# Editing an antibody interface with a bacterial DUF2442 protein

The target is a bacterial DUF2442 domain-containing protein, and the starting design is an antibody Fv. All structures and binding effects here are computed predictions, not measurements.

Target: MIPRVITVKYLDYYKLRLTFEDNKKVEIDLKPYLWGEAFEPLKKIEYFKKVRIDETTGTIMWPNGTDLSPEFLYKQSQ

Starting design: VH: QVKLVESGGGVVQPGRSLRLSCEASGFTFSGGSTHWVRQAPGKGLEWVAVIYRAEEFKYYADSVKGRFTISRDNSKNTVFMQMDSLRAEDTAVYYCHRVRHDGPYLDSYWGQGTLVTVSS VL: DIQMTQSPSTLSASVGDRVTITCRASQSIDDDLAWYQQKAGKAPKLLIYKASSLESGVPSRFSGSGSETDFTLTISSLQPDDVATYYCQQIKSSPTTFGQGTKVEIK

Structure prediction before any mutation:
Amino acid sequence: MIPRVITVKYLDYYKLRLTFEDNKKVEIDLKPYLWGEAFEPLKKIEYFKKVRIDETTGTIMWPNGTDLSPEFLYKQSQ
Amino acid sequence: QVKLVESGGGVVQPGRSLRLSCEASGFTFSGGSTHWVRQAPGKGLEWVAVIYRAEEFKYYADSVKGRFTISRDNSKNTVFMQMDSLRAEDTAVYYCHRVRHDGPYLDSYWGQGTLVTVSS
Amino acid sequence: DIQMTQSPSTLSASVGDRVTITCRASQSIDDDLAWYQQKAGKAPKLLIYKASSLESGVPSRFSGSGSETDFTLTISSLQPDDVATYYCQQIKSSPTTFGQGTKVEIK
Repeated sequence: MIPRVITVKYLDYYKLRLTFEDNKKVEIDLKPYLWGEAFEPLKKIEYFKKVRIDETTGTIMWPNGTDLSPEFLYKQSQ
Repeated sequence: QVKLVESGGGVVQPGRSLRLSCEASGFTFSGGSTHWVRQAPGKGLEWVAVIYRAEEFKYYADSVKGRFTISRDNSKNTVFMQMDSLRAEDTAVYYCHRVRHDGPYLDSYWGQGTLVTVSS
Repeated sequence: DIQMTQSPSTLSASVGDRVTITCRASQSIDDDLAWYQQKAGKAPKLLIYKASSLESGVPSRFSGSGSETDFTLTISSLQPDDVATYYCQQIKSSPTTFGQGTKVEIK
């Protein structure tokens, strides 16, 4: 079972720092993954910064409800 | 296993209304978007509308703007399309198409379609 | 809106032939393009996403290439099971528009 994301912090550019409930910390550059119509708005930094934890799903989410799976995020290093 | 089932199609006269439903089952993930795509008999695919997880984010093709309304009911895991003031050119099979981008991957699921026939 | 122009409209080829279908966007869509196969009476099926990524379970004779505005779907050796209509779709922004379709037949 993949741990839930419990914190998200914007670093710079398209980079986030995530903490999972098992205390794993991940820094990820999301620029390569901002593709397709649902992610197009995220290319604007002001929109990208609006990321938050969705308590229902245990992952990060943006205002339109776009999210990324905890499985994908957990597998990222640093 | 993900499954999408459309319903609500039928034969109606011009000017009348129909409500289509797209019910999802077999999964519990959130996010992504749900689209209606239609195909007139013998014709190509035409994008009609989209709704995101956040319901206020929805968009329509110019050909249906003001007549069709897309909506969702999360408690029923269902997306709807209310079609008012139907015209002969709205005759088509209507597909529900669920799309989710997840890192480098795309999840793309189609329902079987539901036929709407608008004729006098 | 982004216009997608697909060609040819109809293509007739022999079993074993290399088949090429093209799709042109009216403006850059990066590589945000999907290809679908639709057999008569059935819903579309995803073949290729992100211009060149092969969907799981799709035969390797299918490939996609291109970026920006010009894209190609290739069937390296046409099989009877490939008789269908093929559509491109730009997935960069809503409205996520489709090409007109290419009907592939065996002569």

Numbering is sequential along each chain. Antibody residues are marked heavy or light.

Heavy CDR-H3 and the light chain surround the target's Trp35 loop, while heavy CDR-H2 lies against target Asn64 and Gly65. Salt bridges reach target Glu40, Lys43 and Asp67. Each candidate is made from the baseline, the best design so far, and compared with it.

## Heavy-chain loops

Heavy Ser33 in CDR-H1 hydrogen-bonds to target Glu37. What does Ser33→Leu do?

Result: Predicted binding is much stronger, and this becomes the baseline. Leucine packs against target Glu37 and Ala38, while light Ser94 gains a hydrogen bond to Glu37. The likely benefit is added nonpolar contact that still leaves the glutamate a polar partner.

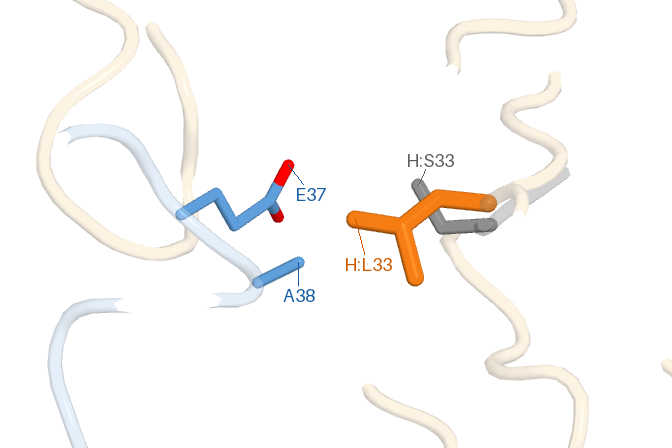
Heavy Ser33→Leu beside target Glu37 and Ala38, with the old side chain gray, the new one orange and target residues blue. Here and below, any dashes link polar atoms that lie close in one sampled model; the discussion ignores those that don't recur across predictions.

Heavy Ser30 grazes target Asp67. How does Ser30→Tyr fare?

Result: Predicted binding is essentially unchanged, so the baseline stays. The ring reaches target Thr56 and Thr57, apparently to little benefit.

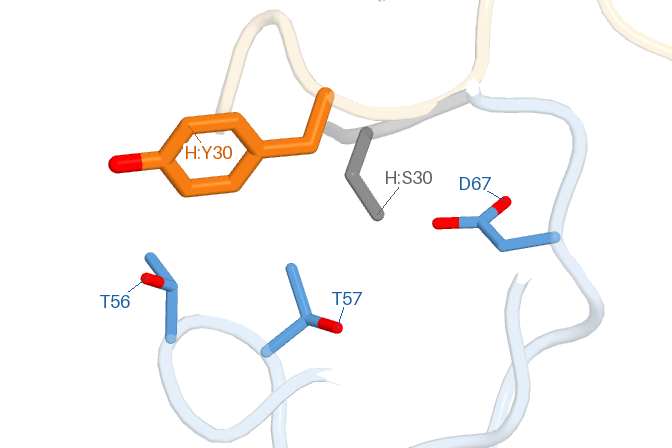
Heavy Ser30→Tyr with target Thr56, Thr57 and Asp67.

In CDR-H2, heavy Tyr52 bonds to the backbone of target Glu37 and touches Ala38 and Asn64. Heavy Ala54 pairs backbone to backbone with Asn64. What follows from Tyr52→Arg plus Ala54→Val?

Result: The pair is predicted to be severely damaging and is dropped. Arginine adds hydrogen bonds, but valine lacks the backbone pairing, heavy Phe57 leaves target Asn64, and heavy Arg53 loses its salt bridge to target Asp54. The loop probably sits less well, though neither edit can be singled out.

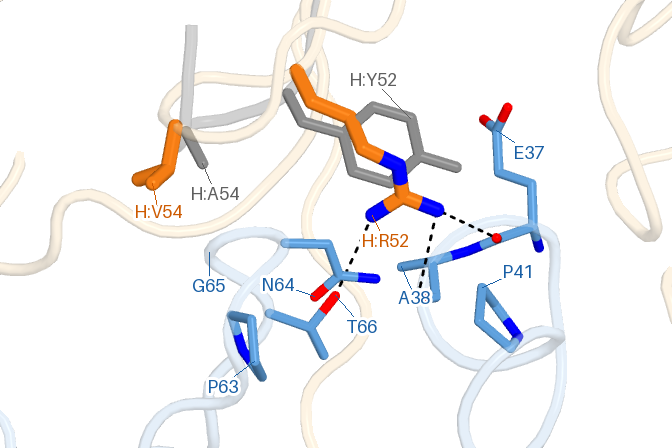
Heavy Tyr52→Arg and Ala54→Val near target Glu37, Ala38 and Asn64 to Thr66.

Heavy Arg100 in CDR-H3 forms a salt bridge with target Asp67. What happens with Arg100→Thr?

Result: Predicted binding is weaker, and arginine stays. Threonine makes no lasting contact, and heavy Asp102 loses part of its hold on target Ser69. Both losses may contribute.

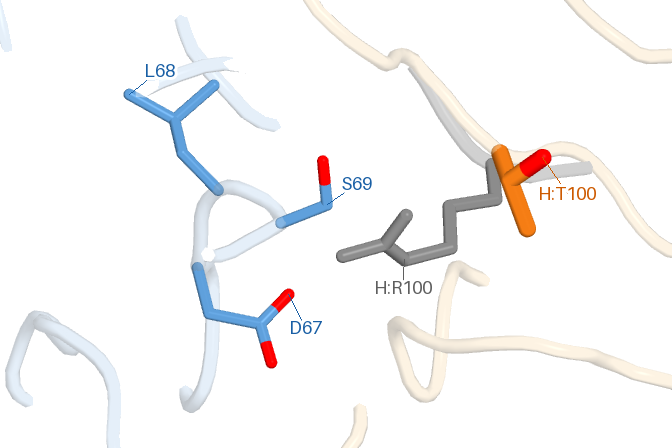
Heavy Arg100→Thr with target Asp67, Leu68 and Ser69.

Heavy Gly31 lies in light contact with target Gly65, Thr66 and Asp67. What about Gly31→Asn?

Result: The edit is predicted to be tolerated but is not kept. Asparagine only brushes target Asp67, apparently finding no firm partner.

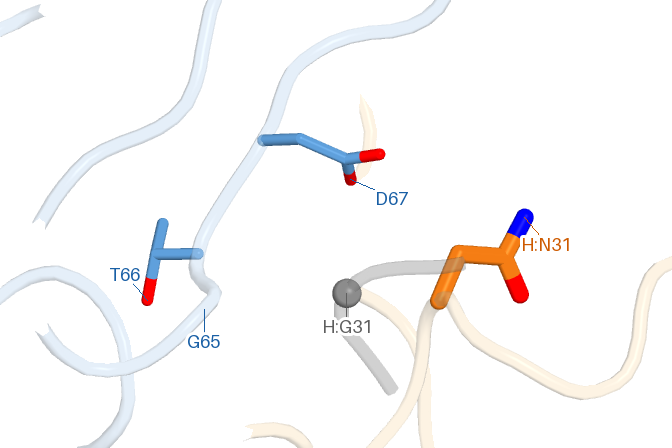
Heavy Gly31→Asn near target Gly65, Thr66 and Asp67.

## Around target Trp35, Glu40 and Ser69

Heavy Gly103 skims target Tyr33, Trp35, Leu68 and Phe72. Light Asp30 forms a salt bridge with target Lys43, close to the like-charged Glu40. How do heavy Gly103→Asn and light Asp30→His fare together?

Result: The predicted effect is negative, and both are discarded. Asparagine rests on target Tyr33, but histidine gives up the salt bridge, and the link from heavy Arg100 to target Asp67 also goes. Lost charge pairs are a plausible cause, with neither edit isolated.

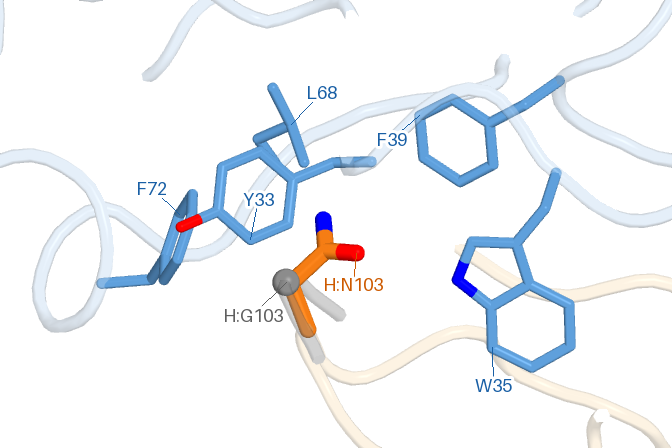
Heavy Gly103→Asn among target Tyr33, Trp35, Phe39, Leu68 and Phe72.

Light Lys92 in CDR-L3 forms a salt bridge with target Glu40, near Lys43. Does Lys92→Arg matter?

Result: Predicted binding is about the same, and lysine stays. Arginine keeps the bridge and the nearby like charge, so either basic residue seems to serve.

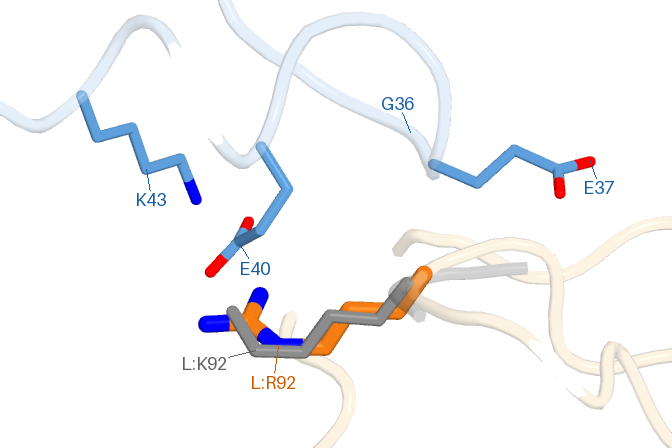
Light Lys92→Arg with target Gly36, Glu37, Glu40 and Lys43.

Heavy Gly103 still only skims the target's aromatic patch. What does Gly103→Phe do?

Result: It is predicted to be tolerated, without displacing the baseline. The ring contacts target Tyr33, Trp35, Phe39, Leu68 and Phe72, but heavy Asp102 loses its hydrogen bonds to target Ser69. Gain and loss may cancel.

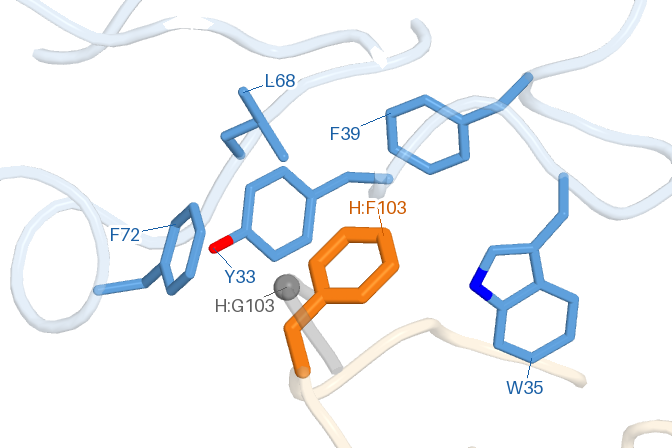
Heavy Gly103→Phe with target Tyr33, Trp35, Phe39, Leu68 and Phe72.

Light Lys50 in CDR-L2 lies against target Trp35. What comes of Lys50→Ser?

Result: Predicted binding is effectively unchanged, and the edit is set aside. Serine hardly reaches the tryptophan and light Tyr49 loses touch with it, but heavy Leu106 gains contact, perhaps compensating.

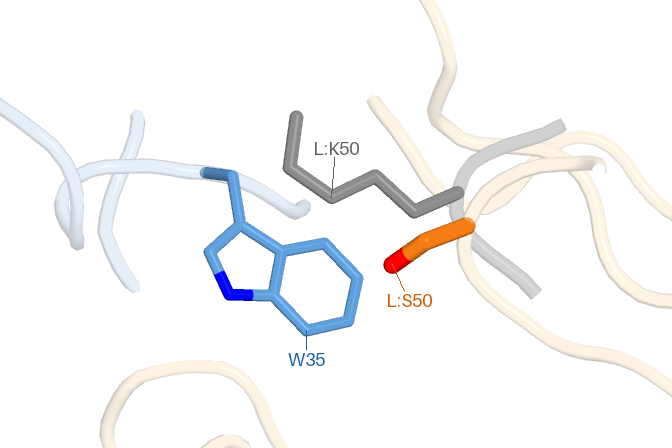
Light Lys50→Ser beside target Trp35.

Heavy Arg100 pairs with target Asp67, and heavy Asp102 hydrogen-bonds to target Ser69. What happens with Arg100→Phe plus Asp102→Gln?

Result: The predicted effect is neutral, so the baseline holds. Phenylalanine finds no stable contact, while glutamine bonds to the backbone of target Asp67 and Ser69 and packs against Leu68. This may offset the missing salt bridge, which appears dispensable in this combination.

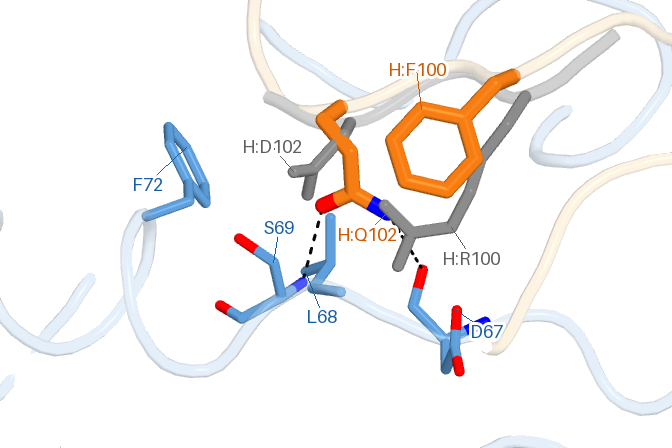
Heavy Arg100→Phe and Asp102→Gln near target Asp67, Leu68, Ser69 and Phe72.

Heavy His101 touches target Tyr33, Trp35 and Phe39 and hydrogen-bonds to Trp35. How does His101→Phe fare?

Result: Predicted binding is improved, giving a new baseline. Phenylalanine lies along the target from Trp35 to Phe39, and heavy Leu106, light Asp32 and light Ile91 gain contact with Trp35. Nonpolar packing seems worth more here than histidine's hydrogen bonds.

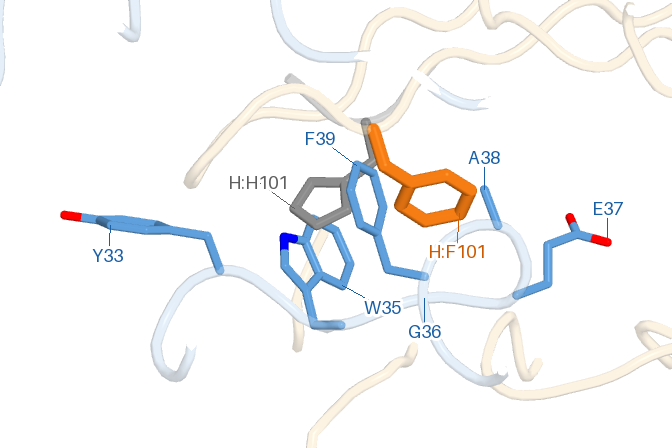
Heavy His101→Phe with target Tyr33 and Trp35 to Phe39.

In this baseline, the backbone of heavy Gly103 hydrogen-bonds to target Trp35. What does Gly103→Trp do?

Result: Predicted binding is far weaker, and glycine stays. Tryptophan contacts target Tyr33, Trp35 and Phe72, but the backbone bond goes, as do heavy Asp102's bonds to target Ser69. Phenylalanine cost those Ser69 bonds too and was tolerated, so the larger ring or the new neighbor, heavy Phe101, may explain the difference.

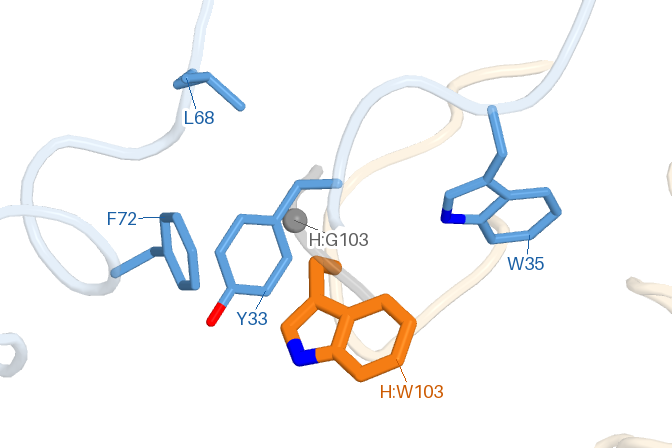
Heavy Gly103→Trp with target Tyr33, Trp35, Leu68 and Phe72.

## Across both chains

Light Asp30 pairs with target Lys43, near Glu40. Does Asp30→Glu alter anything?

Result: Predicted binding barely moves, and aspartate stays. The longer acid keeps the same attraction and repulsion, suggesting that its length matters little.

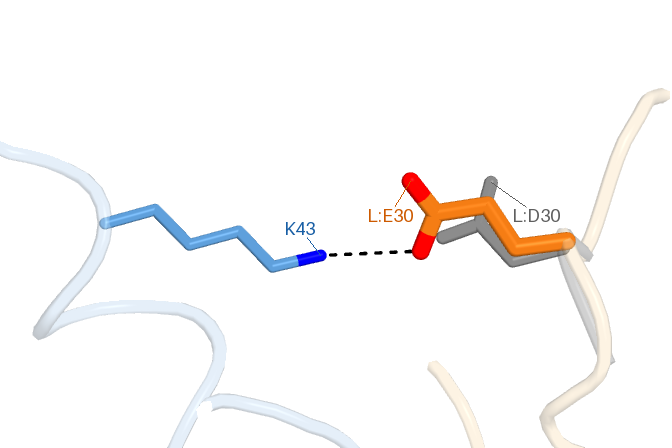
Light Asp30→Glu beside target Lys43.

Heavy Ser30 now touches target Thr57 and hydrogen-bonds to Asp67, while heavy Asp107 has no steady target contact. What follows from Ser30→Tyr plus Asp107→Phe?

Result: The pair is predicted to be advantageous and becomes the baseline. Tyrosine packs against target Thr57, Thr59 and Pro70, while phenylalanine makes no lasting contact. Tyrosine alone was neutral on an earlier baseline, so the gain could reflect its new placement, an indirect effect of heavy Phe107, or both.

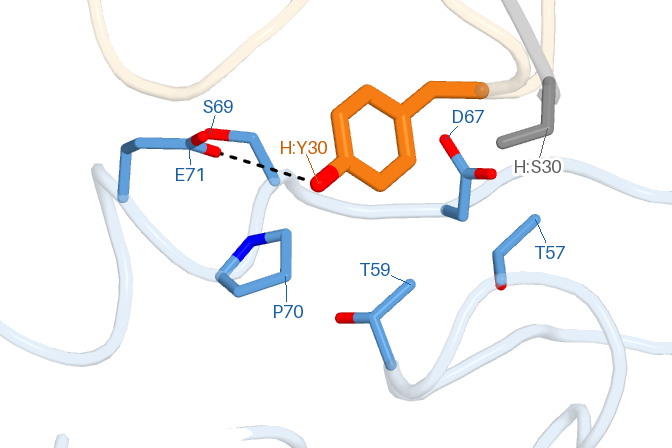
Heavy Ser30→Tyr near target Thr57, Thr59, Asp67 and Pro70.

Heavy Asp102 hydrogen-bonds to target Ser69, and light Thr96 touches target Glu37. How do heavy Asp102→Leu and light Thr96→Lys fare?

Result: Predicted binding is sharply reduced, and neither is kept. Lysine gains a salt bridge to target Glu37, and leucine contacts Ser69 and Phe72. However, the Ser69 hydrogen bonds vanish, along with heavy Arg100's salt bridge and light Lys92's backbone bond to target Glu37. These losses may outweigh the gains, but the edits cannot be separated.

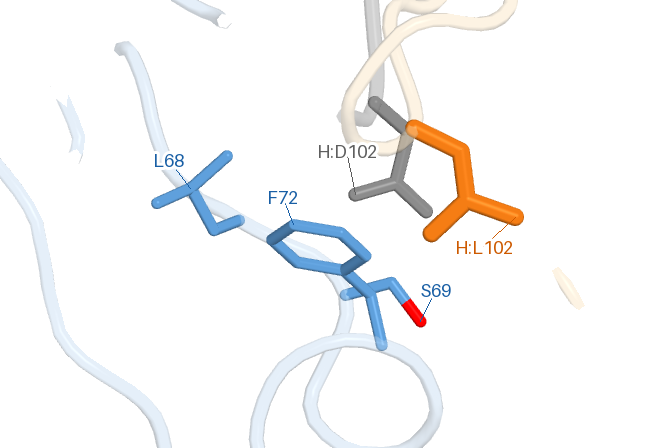
Heavy Asp102→Leu with target Leu68, Ser69 and Phe72.

## What the target favors

The best design carries heavy Ser30→Tyr, Ser33→Leu, His101→Phe and Asp107→Phe. Its predicted binding is much stronger than the starting design's, and its modelled interface is confident.

Final design: VH: QVKLVESGGGVVQPGRSLRLSCEASGFTFYGGLTHWVRQAPGKGLEWVAVIYRAEEFKYYADSVKGRFTISRDNSKNTVFMQMDSLRAEDTAVYYCHRVRFDGPYLFSYWGQGTLVTVSS VL: DIQMTQSPSTLSASVGDRVTITCRASQSIDDDLAWYQQKAGKAPKLLIYKASSLESGVPSRFSGSGSETDFTLTISSLQPDDVATYYCQQIKSSPTTFGQGTKVEIK

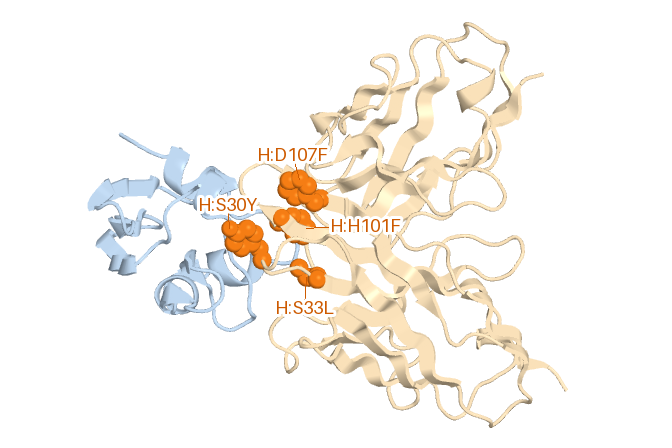
The final complex, with the target pale blue, the binder pale orange and side chains that differ from the start as orange spheres.

The predictions favor nonpolar packing along the target's Trp35 to Phe39 stretch, from leucine at heavy 33 and phenylalanine at heavy 101. Tyrosine at heavy 30 is favored in combination with phenylalanine at heavy 107.

Around this core, they favor keeping heavy Tyr52 and Ala54 against target Asn64, and a hydrogen-bonding side chain at heavy 102 for target Ser69. An acid at light 30 suits target Lys43, and a base at light 92 suits Glu40. Heavy Arg100 suits target Asp67, although the Phe100 and Gln102 pair can stand in.

They disfavor threonine at heavy 100, tryptophan at heavy 103 beside Phe101, and the paired edits that unsettled CDR-H2 or broke several polar links at once. Extra contacts alone do not ensure stronger predicted binding.